Nanobody mutations against a Bacillota YlxR domain-containing protein

The target was a YlxR domain-containing protein from Bacillota, and the sequence used may be one domain of it. The binder was a nanobody (VHH). Residues are numbered sequentially along each chain, not by an antibody scheme.

Target sequence: MENKSGQGKEKRIPERQCLGCNRHRPKREMLRVVRGPDGSISLDFTGKKSGRGAYVCPERKCLQKARKSRRIENNLGCSIPEQVYDEMESELQAYEDRGTGNERAE

Starting binder: EVQLVESGGGLVQPGGSLRLSCTASGMTSRILVMGWYRQAPGNQRELAATISFNAITDYADSVKGRFTISRDKNTVYLQMNSLKPEDTAVYYCHLVRLRGGGTTKDYWGQGTQVTVSS

Predicted structure:
């Protein structure tokens, strides 16, 4: 039975919790950490990688918090070697630097 | 801060096309989402289209297949094809920026009128 409003109320965007800062925000604003079919762990900057995803804000600080708490591993059901975390943090830092261009600080 | 400047609105016949653009200036680092919301007289502001930092797009059901959002650096575009009278609204550019520690700030343009007149 349809709601009395009759309008398409399904305009809400699904939210995910950042495993670093614990804030909830729309999934499209979050960066996925993906466990691929082969068990590899990587960042998904395109939104197109296959596999189970855990979510963090796309900033290095949130990835670092999630790393310290092991919440990514708990969420994905696997261990993540320290070298893989180091590579992800470096990749995210480079993405942050490239994505901002040469903007002056606020 | 961030300032948003929209252009491209106007009067168009049903079935016609318009292209909106919105350019962000100021502190435009760490943009999470840019997009367009619209508001017809007497209605709530509603999502029309968004594009995220990783190029994931989202559209209201009422515009899917007719509107296309795209982004080039600090400019977002909305190509609106097959326009209908119900698309008549003020279209607002929207930008969500990450401020650190997971906090965000929203910015809105002043709006551009789109009128589809039969």
């Amino acid at each position: 039975m349809e709601n009395k409003s009759g309008q398409g109320k399904e305009k809400r965007i699904p939210e995910r919790q950042c495993l670093g800062c614990n804030r909830h925000r729309p999934k499209r604003e979050m960066l996925r950490v993906v466990r691929g079919p082969d068990g590899s762990i990587s960042l998904d900057f395109t939104g197109k990688k296959s596999g189970r995803g855990a979510y963090v804000c796309p900033e290095r600080k949130c990835l670092q918090k999630a790393r310290k708490s092991r919440r990514i591993e708990n969420n994905l059901g696997c261990s993540i070697p320290e070298q893989v975390y180091d590579e992800m943090e470096s990749e995210l830092q480079a993405y942050e630097d490239r994505g901002t261009g040469n903007e002056r600080a606020e | 801060e961030v300032q948003l400047v929209e252009s491209g609105g106007g009067l168009v016949q049903p079935g016609g096309s318009l292209r909106l653009s919105c350019t962000a200036s100021g502190m435009t680092s760490r943009i999470l989402v840019m997009g367009w919301y619209r508001q017809a007289p007497g209605n709530q502001r509603e999502l029309a289209a968004t594009i995220s930092f990783n190029a994931i797009t989202d559209y209201a059901d009422s515009v899917k297949g007719r509107f296309t959002i795209s982004r080039d650096k600090n400019t977002v575009y909305l190509q609106m094809n097959s326009l209908k009278p119900e698309d008549t609204a003020v279209y607002y550019c929207h930008l969500v920026r990450l401020r650190g520690g997971g906090t965000t700030k929203d910015y809105w343009g002043q709006g551009t009128q789109v009128t589809v007149s039969s």

The site on the target took in the strand residues R23, R25 and L31, the helical R28, E29 and Y95, and loop residues including M30, F45, P58 and E59. It mixed charged side chains with hydrophobic surface. All structures and outcomes here are a model's predictions, and none was verified by measurement. Each step was compared with the parent sequence, the best design up to that point.

Carrying F53Y and G101H, the binder was predicted to be greatly impaired in binding. Its F53, in CDR2, had rested against target E29, M30, L31, P58 and Y95, with a backbone hydrogen bond to Y95. Its G101, in CDR3, had made a backbone hydrogen bond to target E59. The variant had no reliable placement, so an added hydroxyl in a largely nonpolar pocket and a bulky ring on the loop were both possible causes.

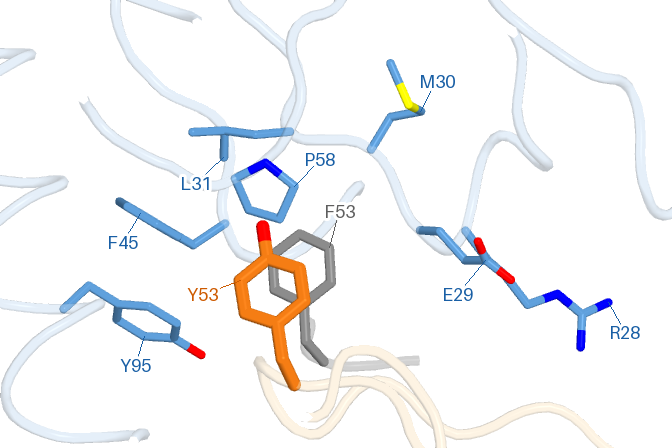
F53Y near target M30, L31, P58 and Y95, with the old side chain gray, the new one orange and target residues blue. Here and below, any dashes link polar atoms that lie close in one sampled model; a bond that most other predictions lack is treated as absent in the text.

With Y59D, G102A and T104M introduced, predicted affinity fell sharply. Binder Y59 had no lasting contact with the target and T104 only grazed R25, but the backbone of G102 had hydrogen-bonded to target R25 and E59. Even a methyl group can restrict the conformations open to glycine, which may have mattered here, though the model settled on no pose that could show it.

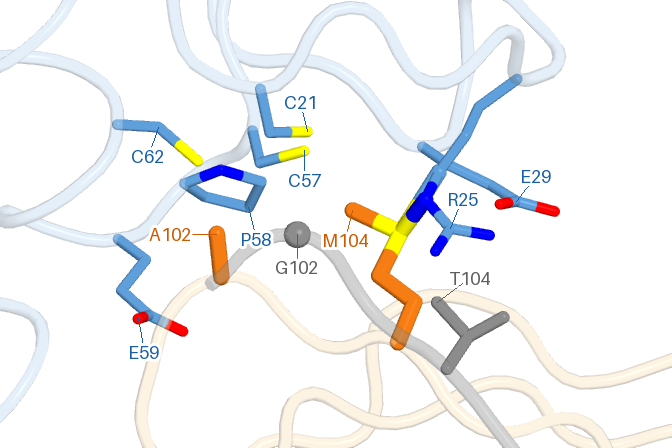
G102A and T104M near target R25, P58 and E59.

When T28H, R30K and F53G were introduced, the model gave much looser binding and no dependable complex. In CDR1, T28 had made no stable contact, and R30 had formed a salt bridge with target E59. Lysine kept that positive charge, whereas glycine at 53 removed the whole ring from between target M30, P58 and Y95, making it the likelier cause.

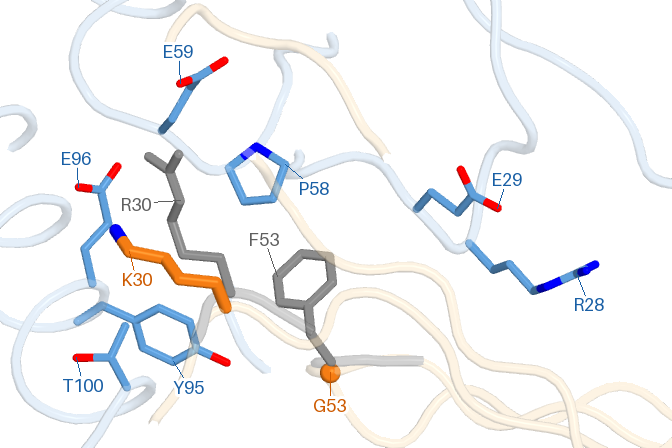
F53G and R30K laid onto the earlier pose, near target P58, E59 and Y95.

The F53W and G102N variant seemed, by prediction, to have far lower affinity than the parent sequence. Tryptophan kept an aromatic ring but may have been too large for the space by target L31 and P58. Asparagine added a side chain where the binder's backbone had approached target R25 and E59. Neither effect could be checked, as the variant's position was uncertain.

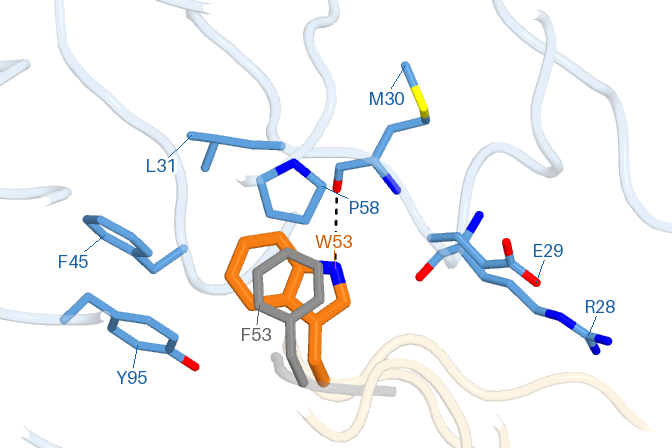
F53W near target M30, L31, P58 and Y95.

Carrying S29G and V33L, the binder was predicted to bind less well. Its S29 had only brushed target T100 and E103, while V33 had lain against target R28 and E29. The longer leucine may have crowded those helical residues, or glycine may have loosened CDR1. No trustworthy pose emerged to decide between them.

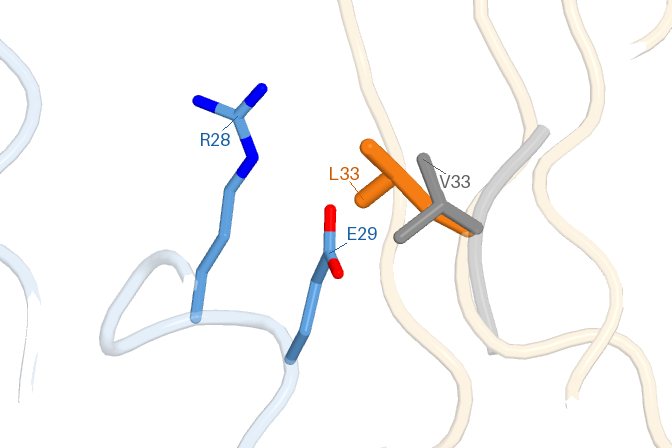
V33L beside target R28 and E29.

With T28V and S52R introduced, modelled affinity dropped a long way, and the docking became unreliable. Binder T28 had not engaged the target, but S52 had sat against target R28 and hydrogen-bonded to its backbone. Arginine put a long, positive side chain next to another, so crowding and repulsion were plausible explanations.

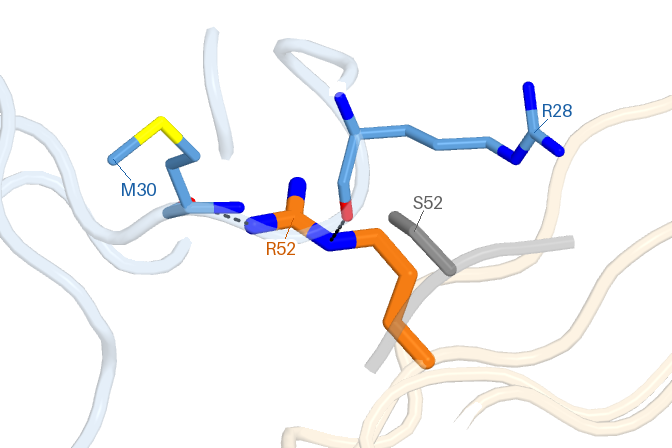
S52R near target R28 and M30.

Introducing R30L and G102Q led to much looser predicted binding. Leucine could not form the salt bridge that binder R30 had made with target E59, and glutamine added bulk where G102 had bonded through its backbone to target R25 and E59. Both mutations thus bore on the same glutamate, and the model could no longer place the binder with confidence.

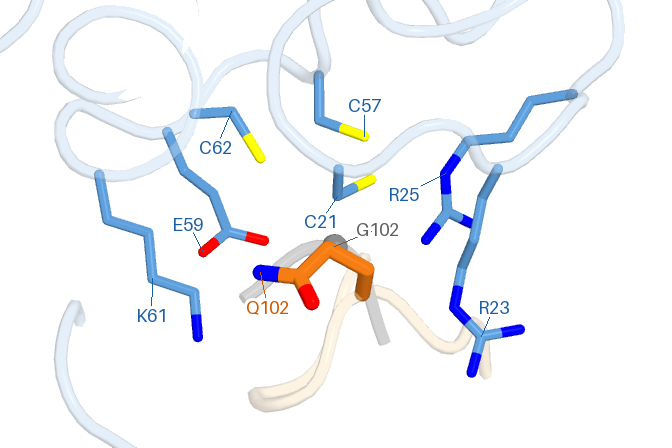
G102Q near target R23, R25 and E59.

The computed affinity of the S29Q, V33W and R97E variant was far below that of the parent sequence. Binder S29 had been marginal to the interface, and R97 had no regular partner on the target. Tryptophan was perhaps too big for the spot V33 had filled against target R28 and E29, though the charge reversal at the base of CDR3 could also have contributed. No convincing pose was found.

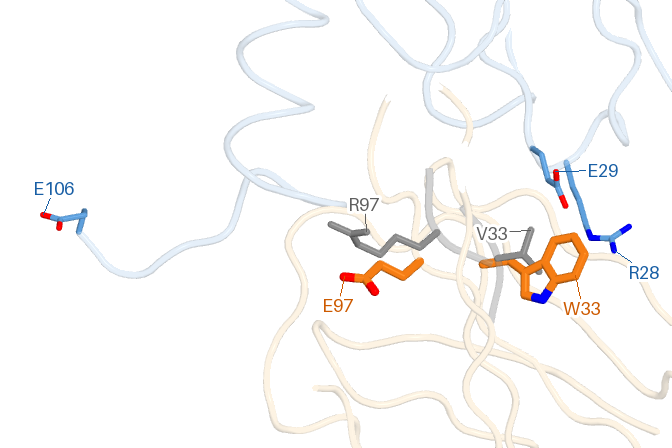
V33W and R97E with target R28, E29 and E106.

Carrying M27R, F53R and G100N, the binder was expected to be severely impaired and had no well-defined pose. Its M27 had made no consistent contact, and G100 had just reached target E59. The most evident mismatch was a charged arginine in place of the ring that had packed against target M30, L31, P58 and Y95.

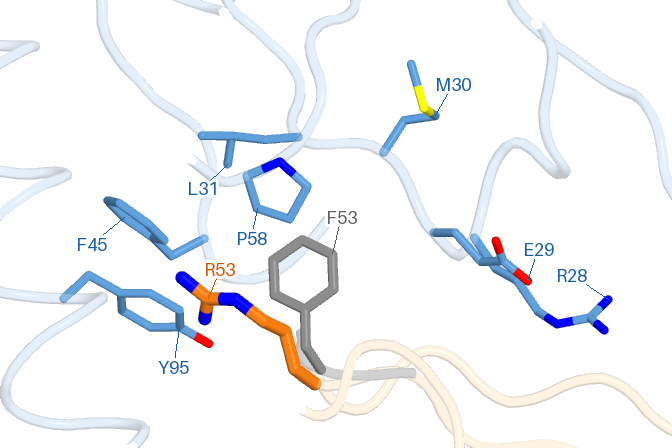
F53R laid onto the earlier pose, near target M30, L31, P58 and Y95.

With L32I and L98P introduced, predicted affinity fell steeply. The two leucines had shared target P58, with L32 also touching target E29 and L98 touching E59. Isoleucine branches closer to the backbone, and proline constrains the backbone itself, so either could have spoiled the fit without being polar. The new contacts could not be established.

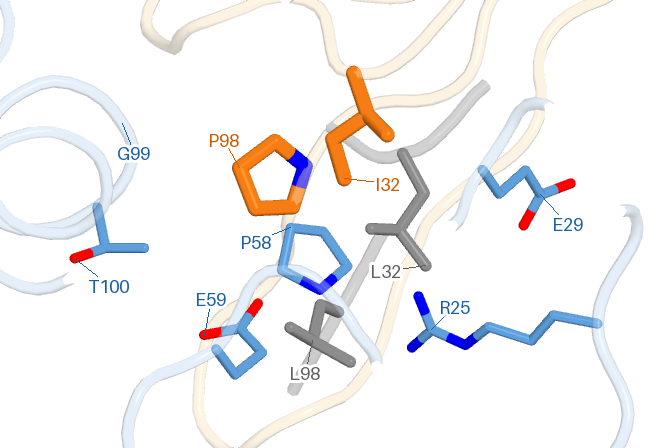
L32I and L98P near target E29, P58 and E59.

When S29T, L32G and D58T were introduced, modelled binding became far looser, with no secure placement. Binder S29 had contributed little contact. Glycine removed the side chain with which L32 had covered target E29 and P58, and threonine lacked the charge with which D58 had paired with target R28. The two losses could not be weighed separately.

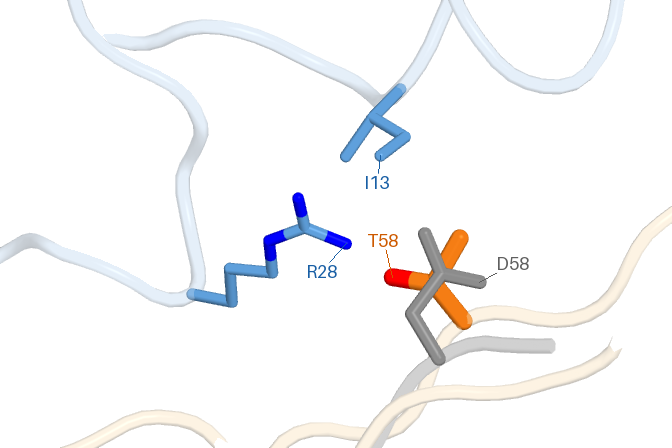
D58T near target I13 and R28.

The T28V and G101S variant appeared to have about the same predicted affinity as the parent sequence. Valine made a faint new contact with the target's own G99 and G101. The backbone at binder position 101 now hydrogen-bonded to target R23 instead of E59, while binder G102 lost its bond to E59 and V33 lost its packing on target E29. The variant was not kept, but the apparent tolerance of T28V pointed to S52R as the cause of that earlier pair's large drop.

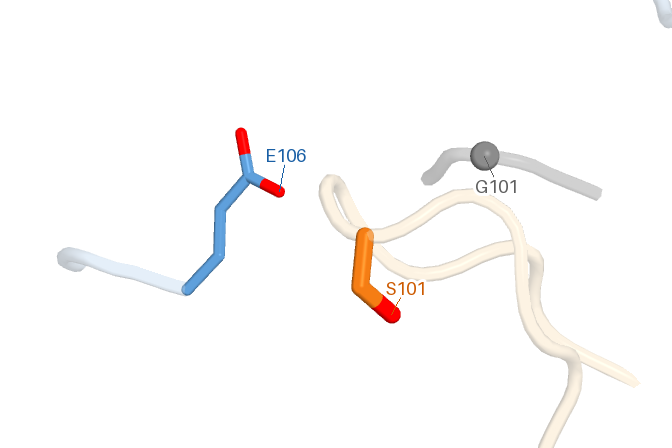
G101S with the old binder laid onto the new pose, and target E106 drawn.

Carrying S29N, R30K and N54L, the binder was improved in predicted binding. N29 hydrogen-bonded to the backbone of target E96, where serine had only skimmed the target. K30 kept the salt bridge to target E59 and also leaned on E96. L54 packed against target F45 as asparagine had, but with a nonpolar side chain that probably suited the ring better. The pose shifted, and binder F53 lost its backbone bond to target Y95. No mutation could be credited alone, and all three passed into the new parent sequence.

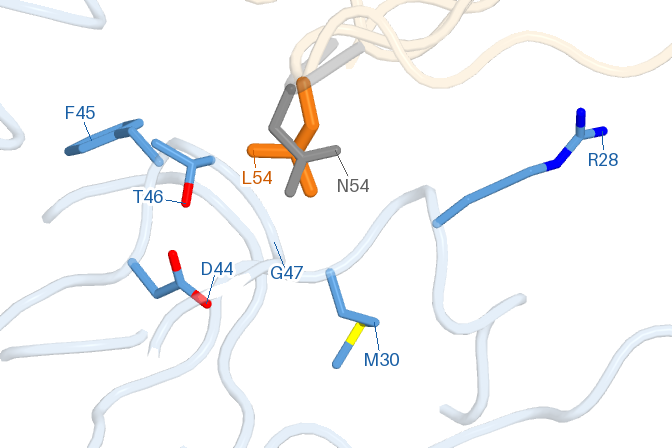
N54L near target M30, D44 and F45.

With S52N and T103L introduced, predicted affinity rose. In the parent sequence, S52 had only packed against target R28, whereas N52 also hydrogen-bonded to its backbone. L103 lay against target R23, presumably along the arginine's hydrocarbon stem, where threonine had made only glancing contact with R23 and R25. As the pose moved, binder V33 gained packing on target R28 and T104 on R25. Hydrogen bonds from binder T50 to target R28 and from the binder's G101 backbone to R23 were lost. Both mutations were carried forward in the parent sequence.

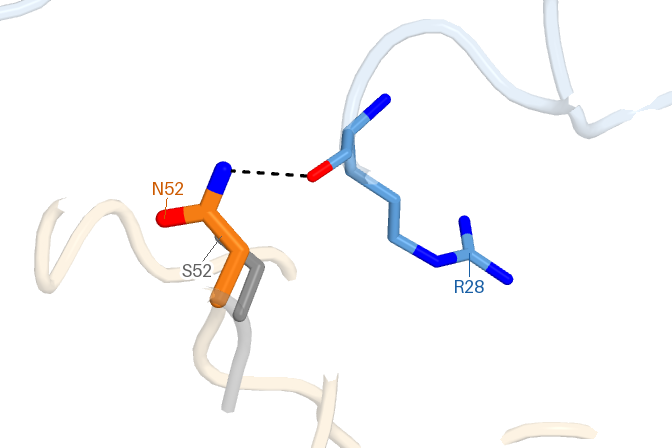
S52N beside target R28.

Introducing the reversions N29S, N52S and L54N gave looser modelled binding. Position 29 was peripheral with either residue. S52 kept the bond to the backbone of target R28 but no longer packed against that residue, and N54 left target F45 to bond to the same backbone. In the shifted pose, binder K30 regained its contacts with target E59 and E96, and L32 reached R25, but V33 came off target R28 and T104 off R25. This suggested that the lost packing was worth more than the added contacts, even with a salt bridge among them. The parent sequence was retained.

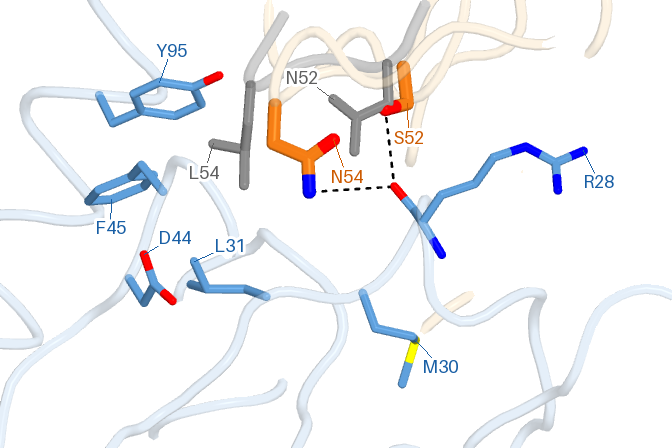
L54N and N52S near target R28, M30 and F45.

The F53Y and T104R variant was computed to have much lower affinity than the parent sequence. Binder F53 had been in its usual pocket, its backbone bond to target Y95 restored, and T104 had packed against target R25. Tyrosine again added a hydroxyl to the pocket, and arginine brought a like charge toward R25. Either might explain why no firm pose was obtained.

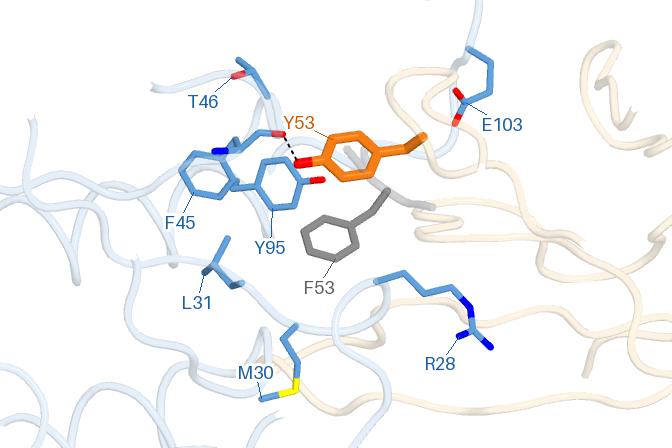
F53Y near target M30, L31, F45 and Y95.

Carrying F53S and I56Q, the binder was heavily impaired in predicted binding and could not be positioned reliably. Its I56 had only lightly touched target T46 and G47. The greater loss was probably at 53, where a small polar serine could not cover target M30, P58 and Y95 as phenylalanine had.

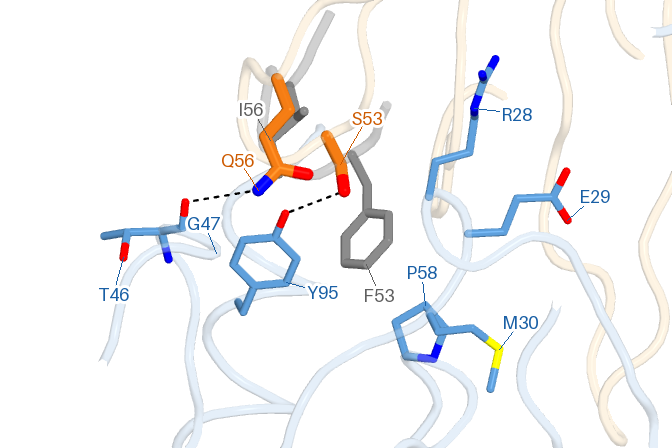
F53S and I56Q near target M30, T46, G47, P58 and Y95.

With N52F and G102T introduced, expected affinity fell by a wide margin. Phenylalanine had no side-chain group to replace the hydrogen bond from binder N52 to the backbone of target R28, and it needed more room. Branched threonine may have disturbed the backbone bonds from binder G102 to target R25 and E59. The pose was too uncertain to confirm either idea.

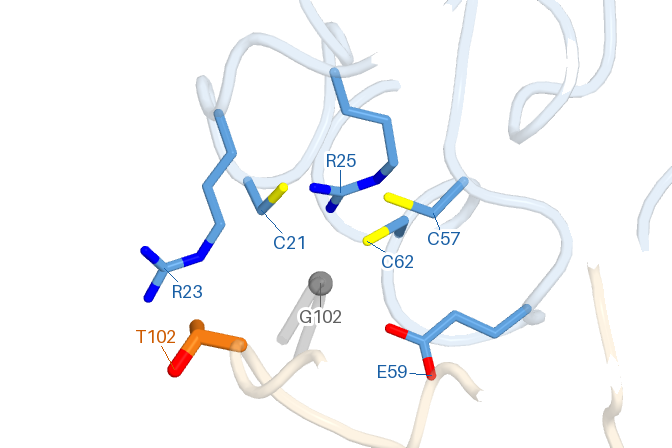
G102T laid onto the earlier pose, near target R23, R25 and E59.

The best design overall carried S29N, R30K, S52N, N54L and T103L. It was predicted to bind far better than the starting binder, and its interface was modelled with confidence.

Final binder: EVQLVESGGGLVQPGGSLRLSCTASGMTNKILVMGWYRQAPGNQRELAATINFLAITDYADSVKGRFTISRDKNTVYLQMNSLKPEDTAVYYCHLVRLRGGGLTKDYWGQGTQVTVSS

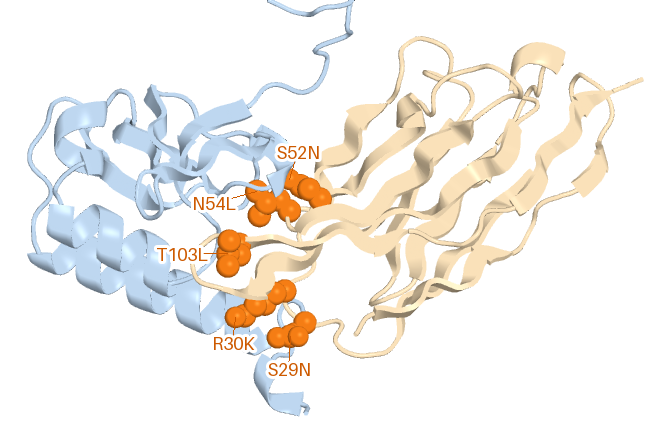
The whole final complex, with the target pale blue, the binder pale orange and side chains that differ from the start as orange spheres.

The predictions favored a binder built around phenylalanine at 53, set against target E29, M30, L31, P58 and Y95, and glycine at 102, with its backbone bonded to target R25 and E59. Every variant that replaced either fared far worse, although each also carried other mutations. Around these, the model favored leucines at 32 and 98 over target P58, with compact V33 and T50 and a hydrogen-bonding N52 against target R28. The best design also had nonpolar leucines at 54 and 103 on target F45 and R23, and T104 on R25. Close packing seemed to matter more than salt bridges, as none featured in the final interface. The changes to avoid, by these predictions, were extra bulk at 33 and 52, positive charge beside target R28 or R25, reshaping the leucines over P58, and any replacement of binder F53 or G102.